# Fitting a helical minibinder to a cold shock domain

How does a helix cover exposed aromatic rings that are ringed by charges? Burying the rings is favorable, but stripping water from a charge is costly unless it finds a partner. This is the problem posed by our target, a cold shock domain-containing protein from the Terrabacteria group.

Target: MERGVVKWFDGRMGYGFVVDAQGRDVFLHRRVLRRAGRRRLDPGEIVEYEAEVTPRGIKITQLVVRAREPLE

Starting binder, 89 residues: NSEEERKRRMIEKIKAVLRQNARMLRREVKLYKDNPEKRKKLYKDYKSMAIFSVGNLAEEDVPELIDEAERMANEFFEEVEKEIEEAYQ

Modelled complex:
């Protein structure tokens, strides 16, 4: 799995982007996000994902959103 | 008819995405009235992102509209390009 940082996600339009380790925009559809158990993402959240390269760019096929646990 | 309704909804979403990208482009090019090279780069970047977005949206929900979505994006941004070229000569 790869790691990336959420650039933005627009719940009304149903898509957004994650920035990968090389600074590339990776497409995220709402359907993939909902399969991961989330309805929205905030900029700066860290996600792990699988993606595929297509003629239209890189798109996420499977997403895992990890909650940061800042205090224990 | 649900198939026709899905296509209609996707076309309206495509138009909304294109308008949103053009609004952002118009706002940003105003910052570079004296820099044609920067304006040209902004245009190309917004056009590429819009095509990427509508193609992927169509592929996910109404794959038979992928080519139409990309054609709509290209045609739309050709008009936006003319608008910007006329505005900043």
């Amino acid at each position: 799995m790869e790691r990336g940082v959420v650039k933005w996600f627009d719940g009304r339009m149903g898509y957004g982007f994650v920035v990968d380790a090389q600074g590339r925009d990776v497409f995220l559809h709402r359907r993939v996000l909902r399969r991961a158990g989330r309805r929205r993402l905030d900029p700066g959240e860290i996600v792990e994902y699988e993606a595929e390269v297509t003629p239209r760019g890189i798109k996420i096929t499977q997403l895992v959103v990890r909650a940061r646990e800042p205090l224990e | 008819n649900s198939e026709e309704e899905r296509k209609r909804r996707m076309i309206e979403k495509i138009k909304a995405v294109l308008r949103q990208n053009a609004r952002m482009l118009r706002r940003e090019v105003k910052l570079y009235k004296d820099n044609p090279e920067k304006r040209k780069k902004l245009y190309k970047d917004y056009k590429s992102m819009a095509i990427f977005s509508v193609g992927n949206l169509a592929e996910e929900d109404v794959p038979e509209l992928i080519d139409e979505a990309e054609r709509m994006a290209n045609e739309f941004f050709e008009e936006v390009e003319k608008e910007i070229e006329e505005a900043y000569q």

The target's strands carry W8, Y15, F17 and F27, with M13 and R56 in loops and D10, R31 and K59 nearby. Every structure and effect here comes from a prediction model, not an experiment. Each design mutates the parent sequence, meaning the best so far.

## The aromatic patch

Q: Binder V17, in helix 1, rests on target Y15. Does V17L affect binding?

A: It seems to: predicted binding weakens. Leucine keeps Y15 and reaches target M13 too, so lost contact is not the explanation. The larger side chain may fit less comfortably.

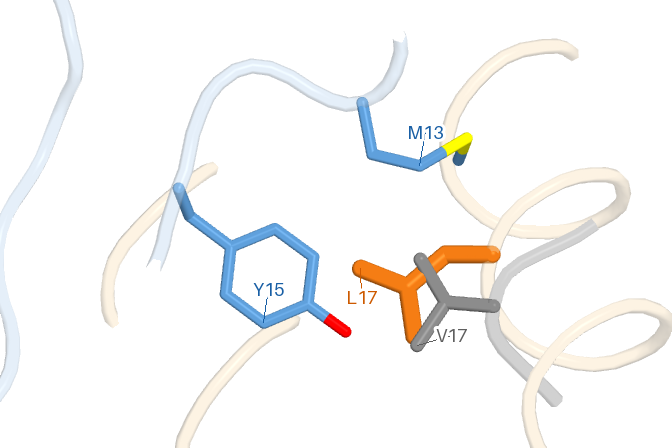
V17L near target M13 and Y15, with the old side chain gray, the new one orange and target residues blue, as in all close-ups. The close-ups each come from a single predicted structure, whose polar contacts are dashed; only those that persist from model to model count as bonds in the text.

Q: In helix 2, binder F52 lies against target F17, F27, R56 and G57, while binder L57 covers target Y15 and F27. Would F52K with L57A give a better binder?

A: No, a far worse one is predicted, with no reliable placement on the target. Adding positive charge near target R56 and trimming the cover over the rings could both hurt.

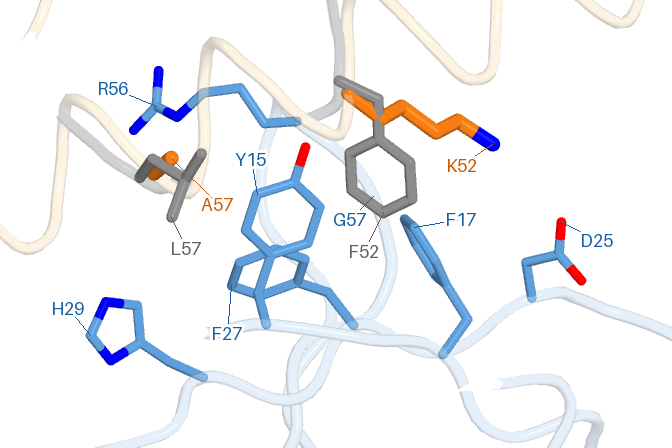
F52K and L57A near target Y15, F17, F27 and R56.

Q: Binder N21 grazes target Y15, and binder S53 sits against that ring. How does binding shift, if at all, with N21I and S53A?

A: It shifts sharply upward in the prediction, and this becomes the parent sequence. I21 still only grazes Y15, while A53 touches target F17 as well as Y15. Binder Q20 gains a hydrogen bond to Y15 and binder M24 meets target W8, though binder E60 loses its salt bridge to target K59. Removing polar groups may let the helices settle on the rings, but neither mutation can claim the gain alone.

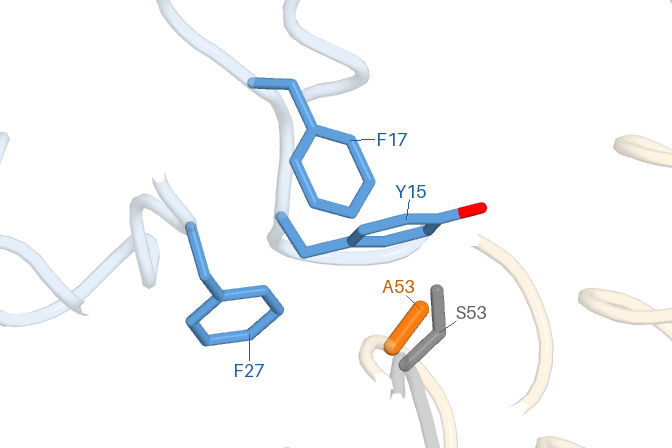
S53A near target Y15, F17 and F27.

## Helices 2 and 3 near the target's R56 loop

Q: Binder E70, in helix 3, forms a salt bridge with target R56. Does E70S affect binding?

A: It seems to: modelled binding weakens. Serine makes no lasting contact with the target. Binder E59 picks up a bridge to R56, which apparently does not repay the lost charge.

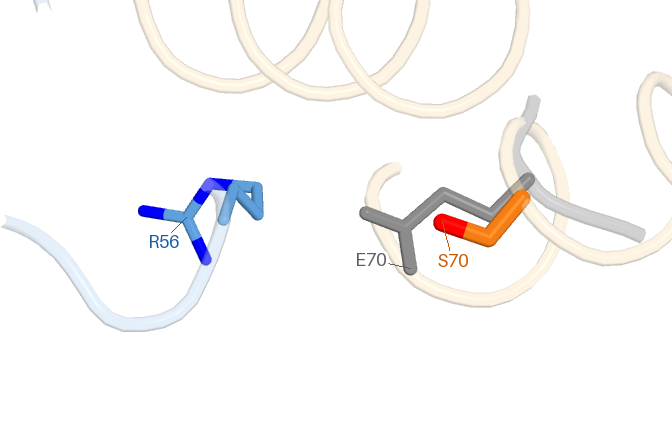
E70S near target R56.

Q: Binder F52 now touches target I58 along with F17, F27, R56 and G57, and binder A53 touches target Y15 and F17. Would F52Y with A53V give a better binder?

A: No, the prediction is much worse. Tyrosine hydrogen-bonds to the I58 backbone but leaves F17. Valine adds F27, while binder L57 loses Y15. The extra bulk may prop helix 2 out of position.

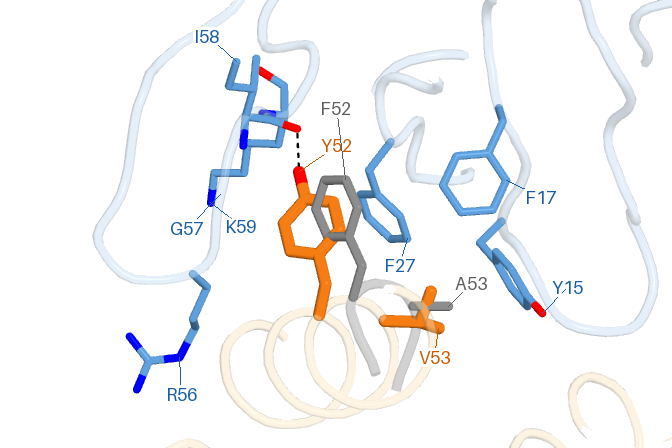
F52Y and A53V near target Y15, F17, F27 and I58.

Q: Binder A53 faces target Y15 and F17, and binder E70 pairs with target R56. How does binding shift with A53L and E70Y?

A: Computed binding falls steeply, and no dependable complex emerges. Leucine may crowd the rings, while tyrosine gives up a charge that already appears useful.

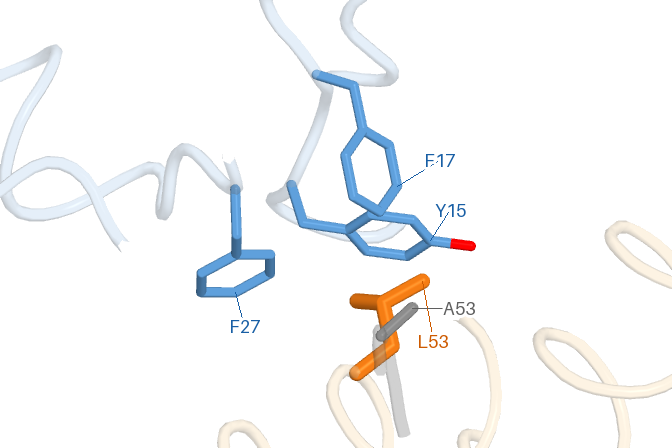
A53L near target Y15, F17 and F27.

Q: Binder N56, in helix 2, leans on target F27. Does N56H affect binding?

A: It seems to: predicted binding weakens. Histidine keeps F27 and adds target T54 and K59. A larger group that offers no negative charge may be awkward beside that lysine.

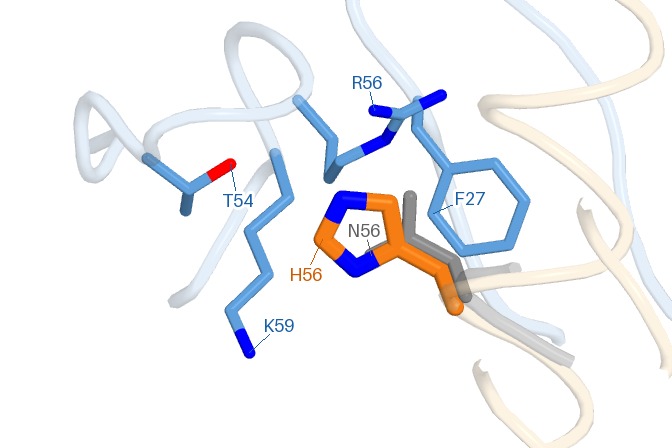
N56H near target F27, T54 and K59.

## Across the target's W8 and Y15

Q: Binder V17 touches target Y15, and binder M24 touches target W8. Would V17I with M24Q give a better binder?

A: No, it is expected to be far worse. Isoleucine reaches M13 and Y15, as leucine did, while glutamine lets go of W8. Crowding at position 17 and uncovering the tryptophan may both contribute.

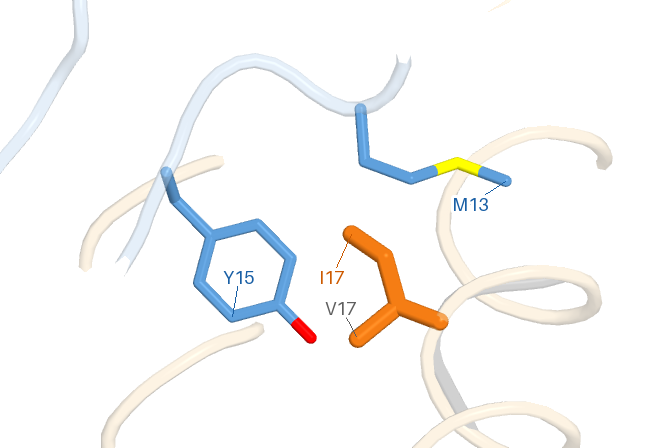
V17I near target M13 and Y15.

Q: Binder A53 offers just a methyl group to target Y15 and F17. How does binding shift with A53E?

A: It shifts far downward in the model, which finds no convincing arrangement. With only one mutation, the loss belongs to position 53. Glutamate probably forces both bulk and an unpaired charge against the rings.

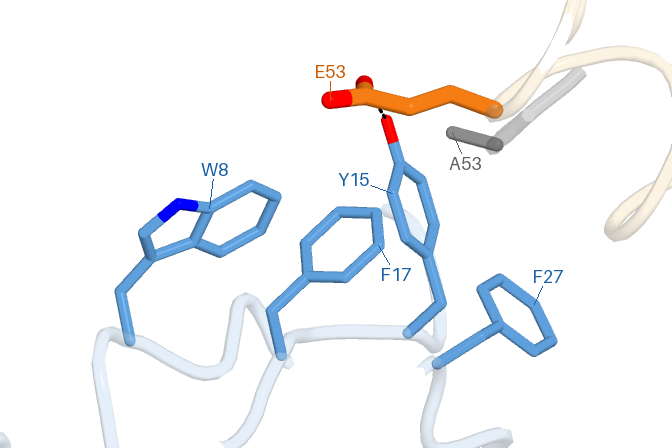
A53E near target W8, Y15, F17 and F27.

Q: Binder L57 spans target Y15 and F27, and binder E70 bridges to target R56. Do L57F and E70N together affect binding?

A: They seem to: predicted binding weakens. Phenylalanine keeps only Y15, and asparagine loses steady contact. Binder E59 swaps target K59 for R56, while binder A16 and A53 leave target M13 and F17, respectively. The ring may shift the helices, though losing E70 could suffice to explain the decline.

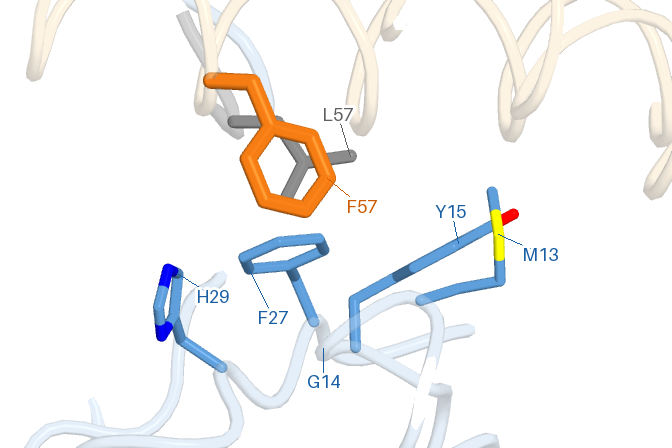
L57F near target M13, Y15, F27 and H29.

Q: Binder F52 reaches from target F17 and F27 to the R56 loop, next to binder A53 on target Y15 and F17. Would F52Y with A53M give a better binder?

A: No, a much poorer one is predicted, without a trustworthy fit. Even flexible methionine may be too large for position 53, although the tyrosine could share the blame.

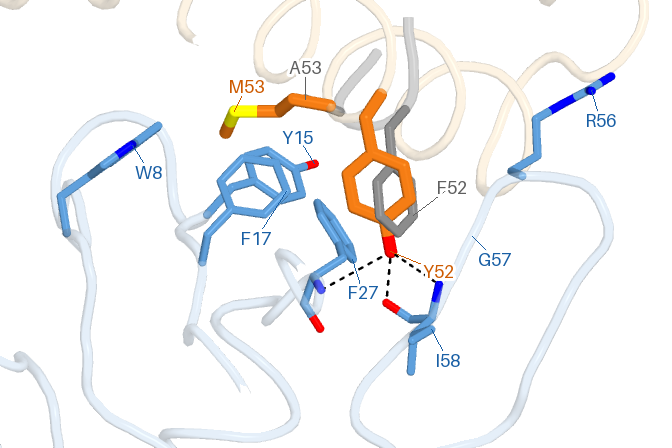
F52Y and A53M near target Y15, F17, F27 and R56.

## The polar rim

Q: In helix 1, binder K13 touches target M13 and hydrogen-bonds to its backbone, close to the like-charged target R30. Binder Q20 hydrogen-bonds to target D10 and Y15. How does binding shift with K13F and Q20N?

A: Predicted binding drops sharply, and the binder's position becomes uncertain. Phenylalanine removes a possible repulsion but cannot supply lysine's hydrogen bond, and asparagine may fall short of glutamine's partners. The effects cannot be separated.

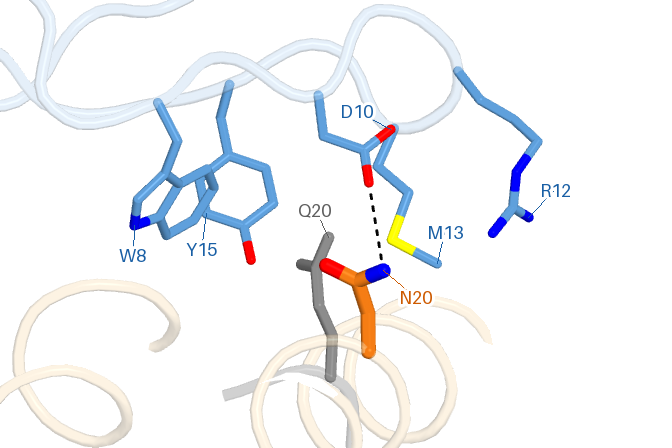
Q20N near target D10, M13 and Y15.

Q: Binder L57 covers target Y15 and F27, and binder E59 pairs with target K59. Do L57F and E59Q together affect binding?

A: They seem to: modelled binding weakens greatly. Phenylalanine again loses F27, and glutamine merely brushes target R56. Binder Q20 settles against Y15, but binder A16, A53 and E60 leave target M13, F17 and H29, respectively. A lost salt bridge probably compounds an ill-fitting ring.

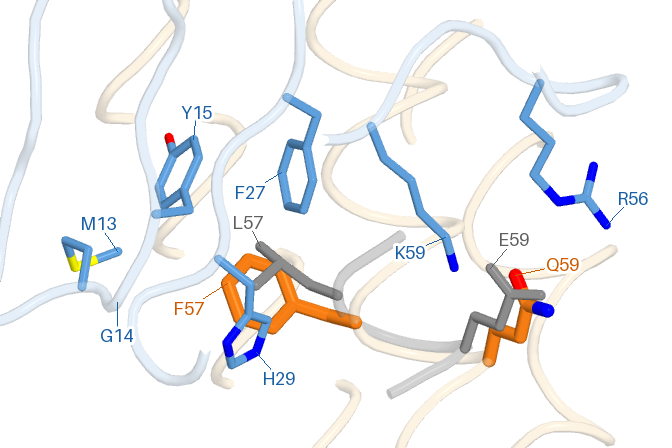
L57F and E59Q near target Y15, F27, R56 and K59.

Q: Binder N56 touches target F27, and binder I66, in helix 3, lies along target R56. Would N56R with I66E give a better binder?

A: No, the computed result is far worse. The new arginine keeps F27 but brings its charge close to target K59, and the glutamate finds no steady partner. Binder Q20 gains packing with target M13 and Y15, and binder A53 with F27. Repulsion and the lost nonpolar support for target R56 may outweigh these gains.

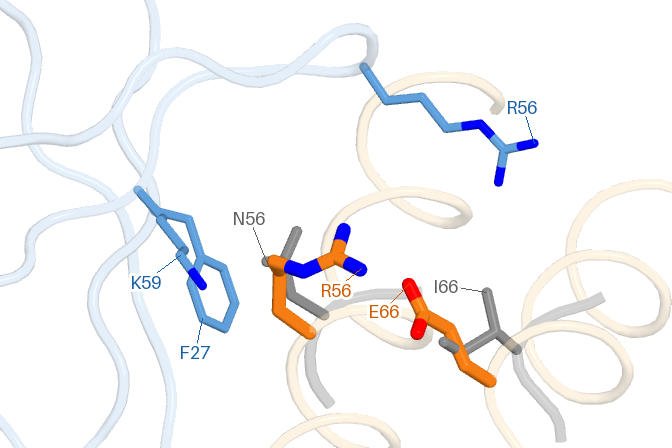
N56R and I66E near target F27, R56 and K59.

## From the target's M13 loop to its R56 loop

Q: Binder F52 contacts target F17, F27, R56, G57 and I58. How does binding shift with F52L?

A: It shifts upward in the prediction, giving a new parent sequence. Leucine keeps only F17 and G57, while binder Q20 gains target M13. The shorter contact list does not explain the improvement, but a smaller side chain may let helix 2 seat more easily.

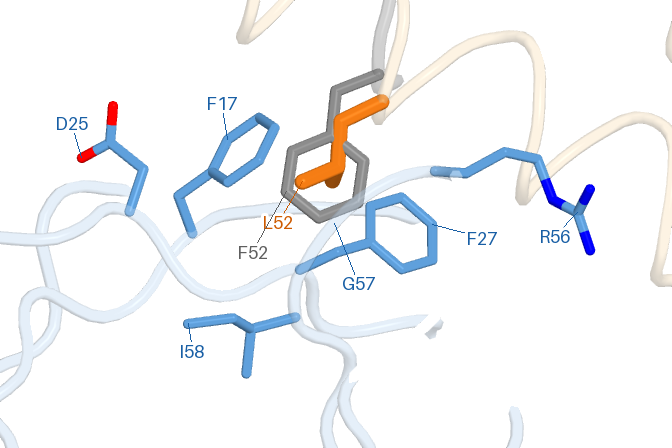
F52L near target F17, F27, R56 and G57.

Q: Binder K13 hydrogen-bonds to the target M13 backbone, and binder L57 covers target Y15 and F27. Do K13R and L57A together affect binding?

A: They seem to: predicted binding weakens severely, with no well-defined complex. Both designs containing L57A fare this way, suggesting that alanine leaves the rings uncovered. Arginine may also be a poor geometric substitute for lysine.

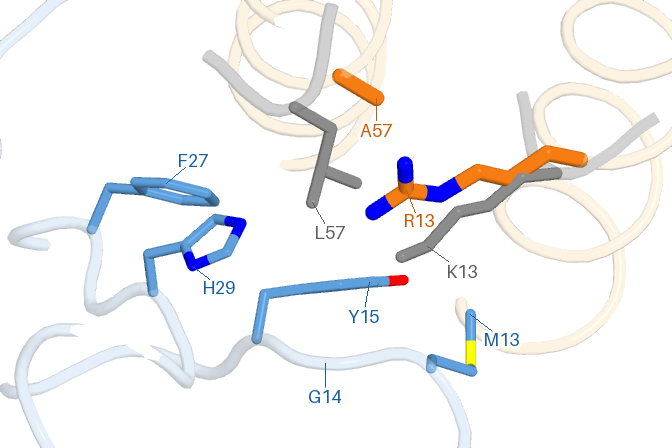
K13R and L57A near target M13, Y15 and F27.

Q: Binder Q20 hydrogen-bonds to target D10 and Y15 and touches target M13, while binder I21 skims Y15. Would Q20M with I21Y give a better binder?

A: No, a far worse one is expected, and the model cannot place it with confidence. Methionine may be unsuited to this polar edge, or tyrosine too bulky beside the target's rings.

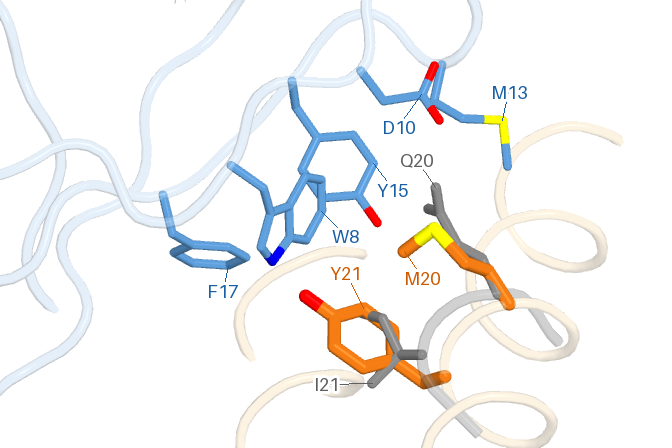
Q20M and I21Y near target W8, D10 and Y15.

Q: Binder Q20 has those same partners, and binder L52 touches target F17 and G57. How does binding shift with Q20D and L52S?

A: Predicted binding shifts upward, and this becomes the parent sequence. Serine hydrogen-bonds to the target R56 backbone, and binder V17 gains target M13. Aspartate loses glutamine's hydrogen bonds and sits near the like-charged D10, so its contacts do not explain the gain. Serine may help, but neither mutation is tested alone.

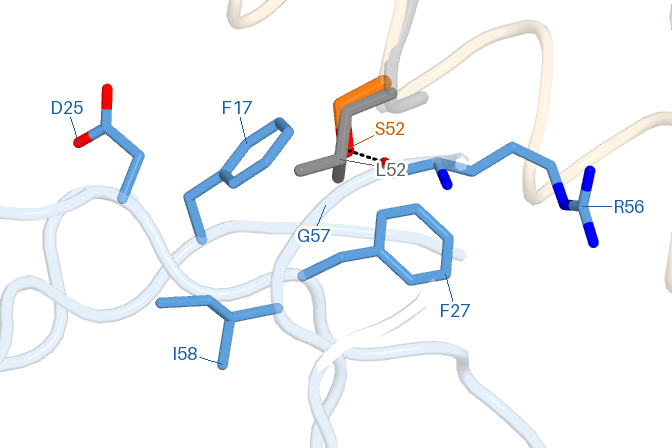
L52S near target F17, F27, R56 and G57.

## The whole interface

That last design is the best overall. It carries Q20D, N21I, F52S and S53A, has a confidently modelled interface, and is predicted to bind far better than the start.

Final binder: NSEEERKRRMIEKIKAVLRDIARMLRREVKLYKDNPEKRKKLYKDYKSMAISAVGNLAEEDVPELIDEAERMANEFFEEVEKEIEEAYQ

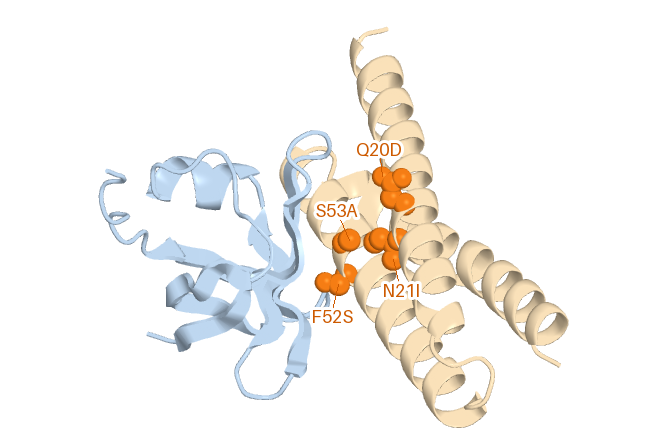
The final complex, with the target pale blue, the binder pale orange and side chains that differ from the start as orange spheres.

The predictions favor modest nonpolar side chains over the target's rings: binder V17 on Y15, A53 on Y15 and F17, and L57 on Y15 and F27. Binder I21, M24 and M49 cover target W8. Every design that enlarges V17 or A53, or replaces L57, fares worse, though most carry a second mutation.

Near the target's R56 loop, the predictions favor leucine over phenylalanine at binder position 52, and the best design uses serine. That serine and binder N56 both hydrogen-bond to the loop's backbone, while binder I66 supports the arginine.

At the rim, the favored design keeps binder K13 bonded to the target M13 backbone, E59 paired with target R56 and K59, and E60 and D61 paired with target R31. Binder E70 also seems worth keeping, although its salt bridge is absent from the final model. The predictions argue against bulk or charge at position 53, larger or positive side chains at position 56, and choosing a mutation simply because it touches more of the target.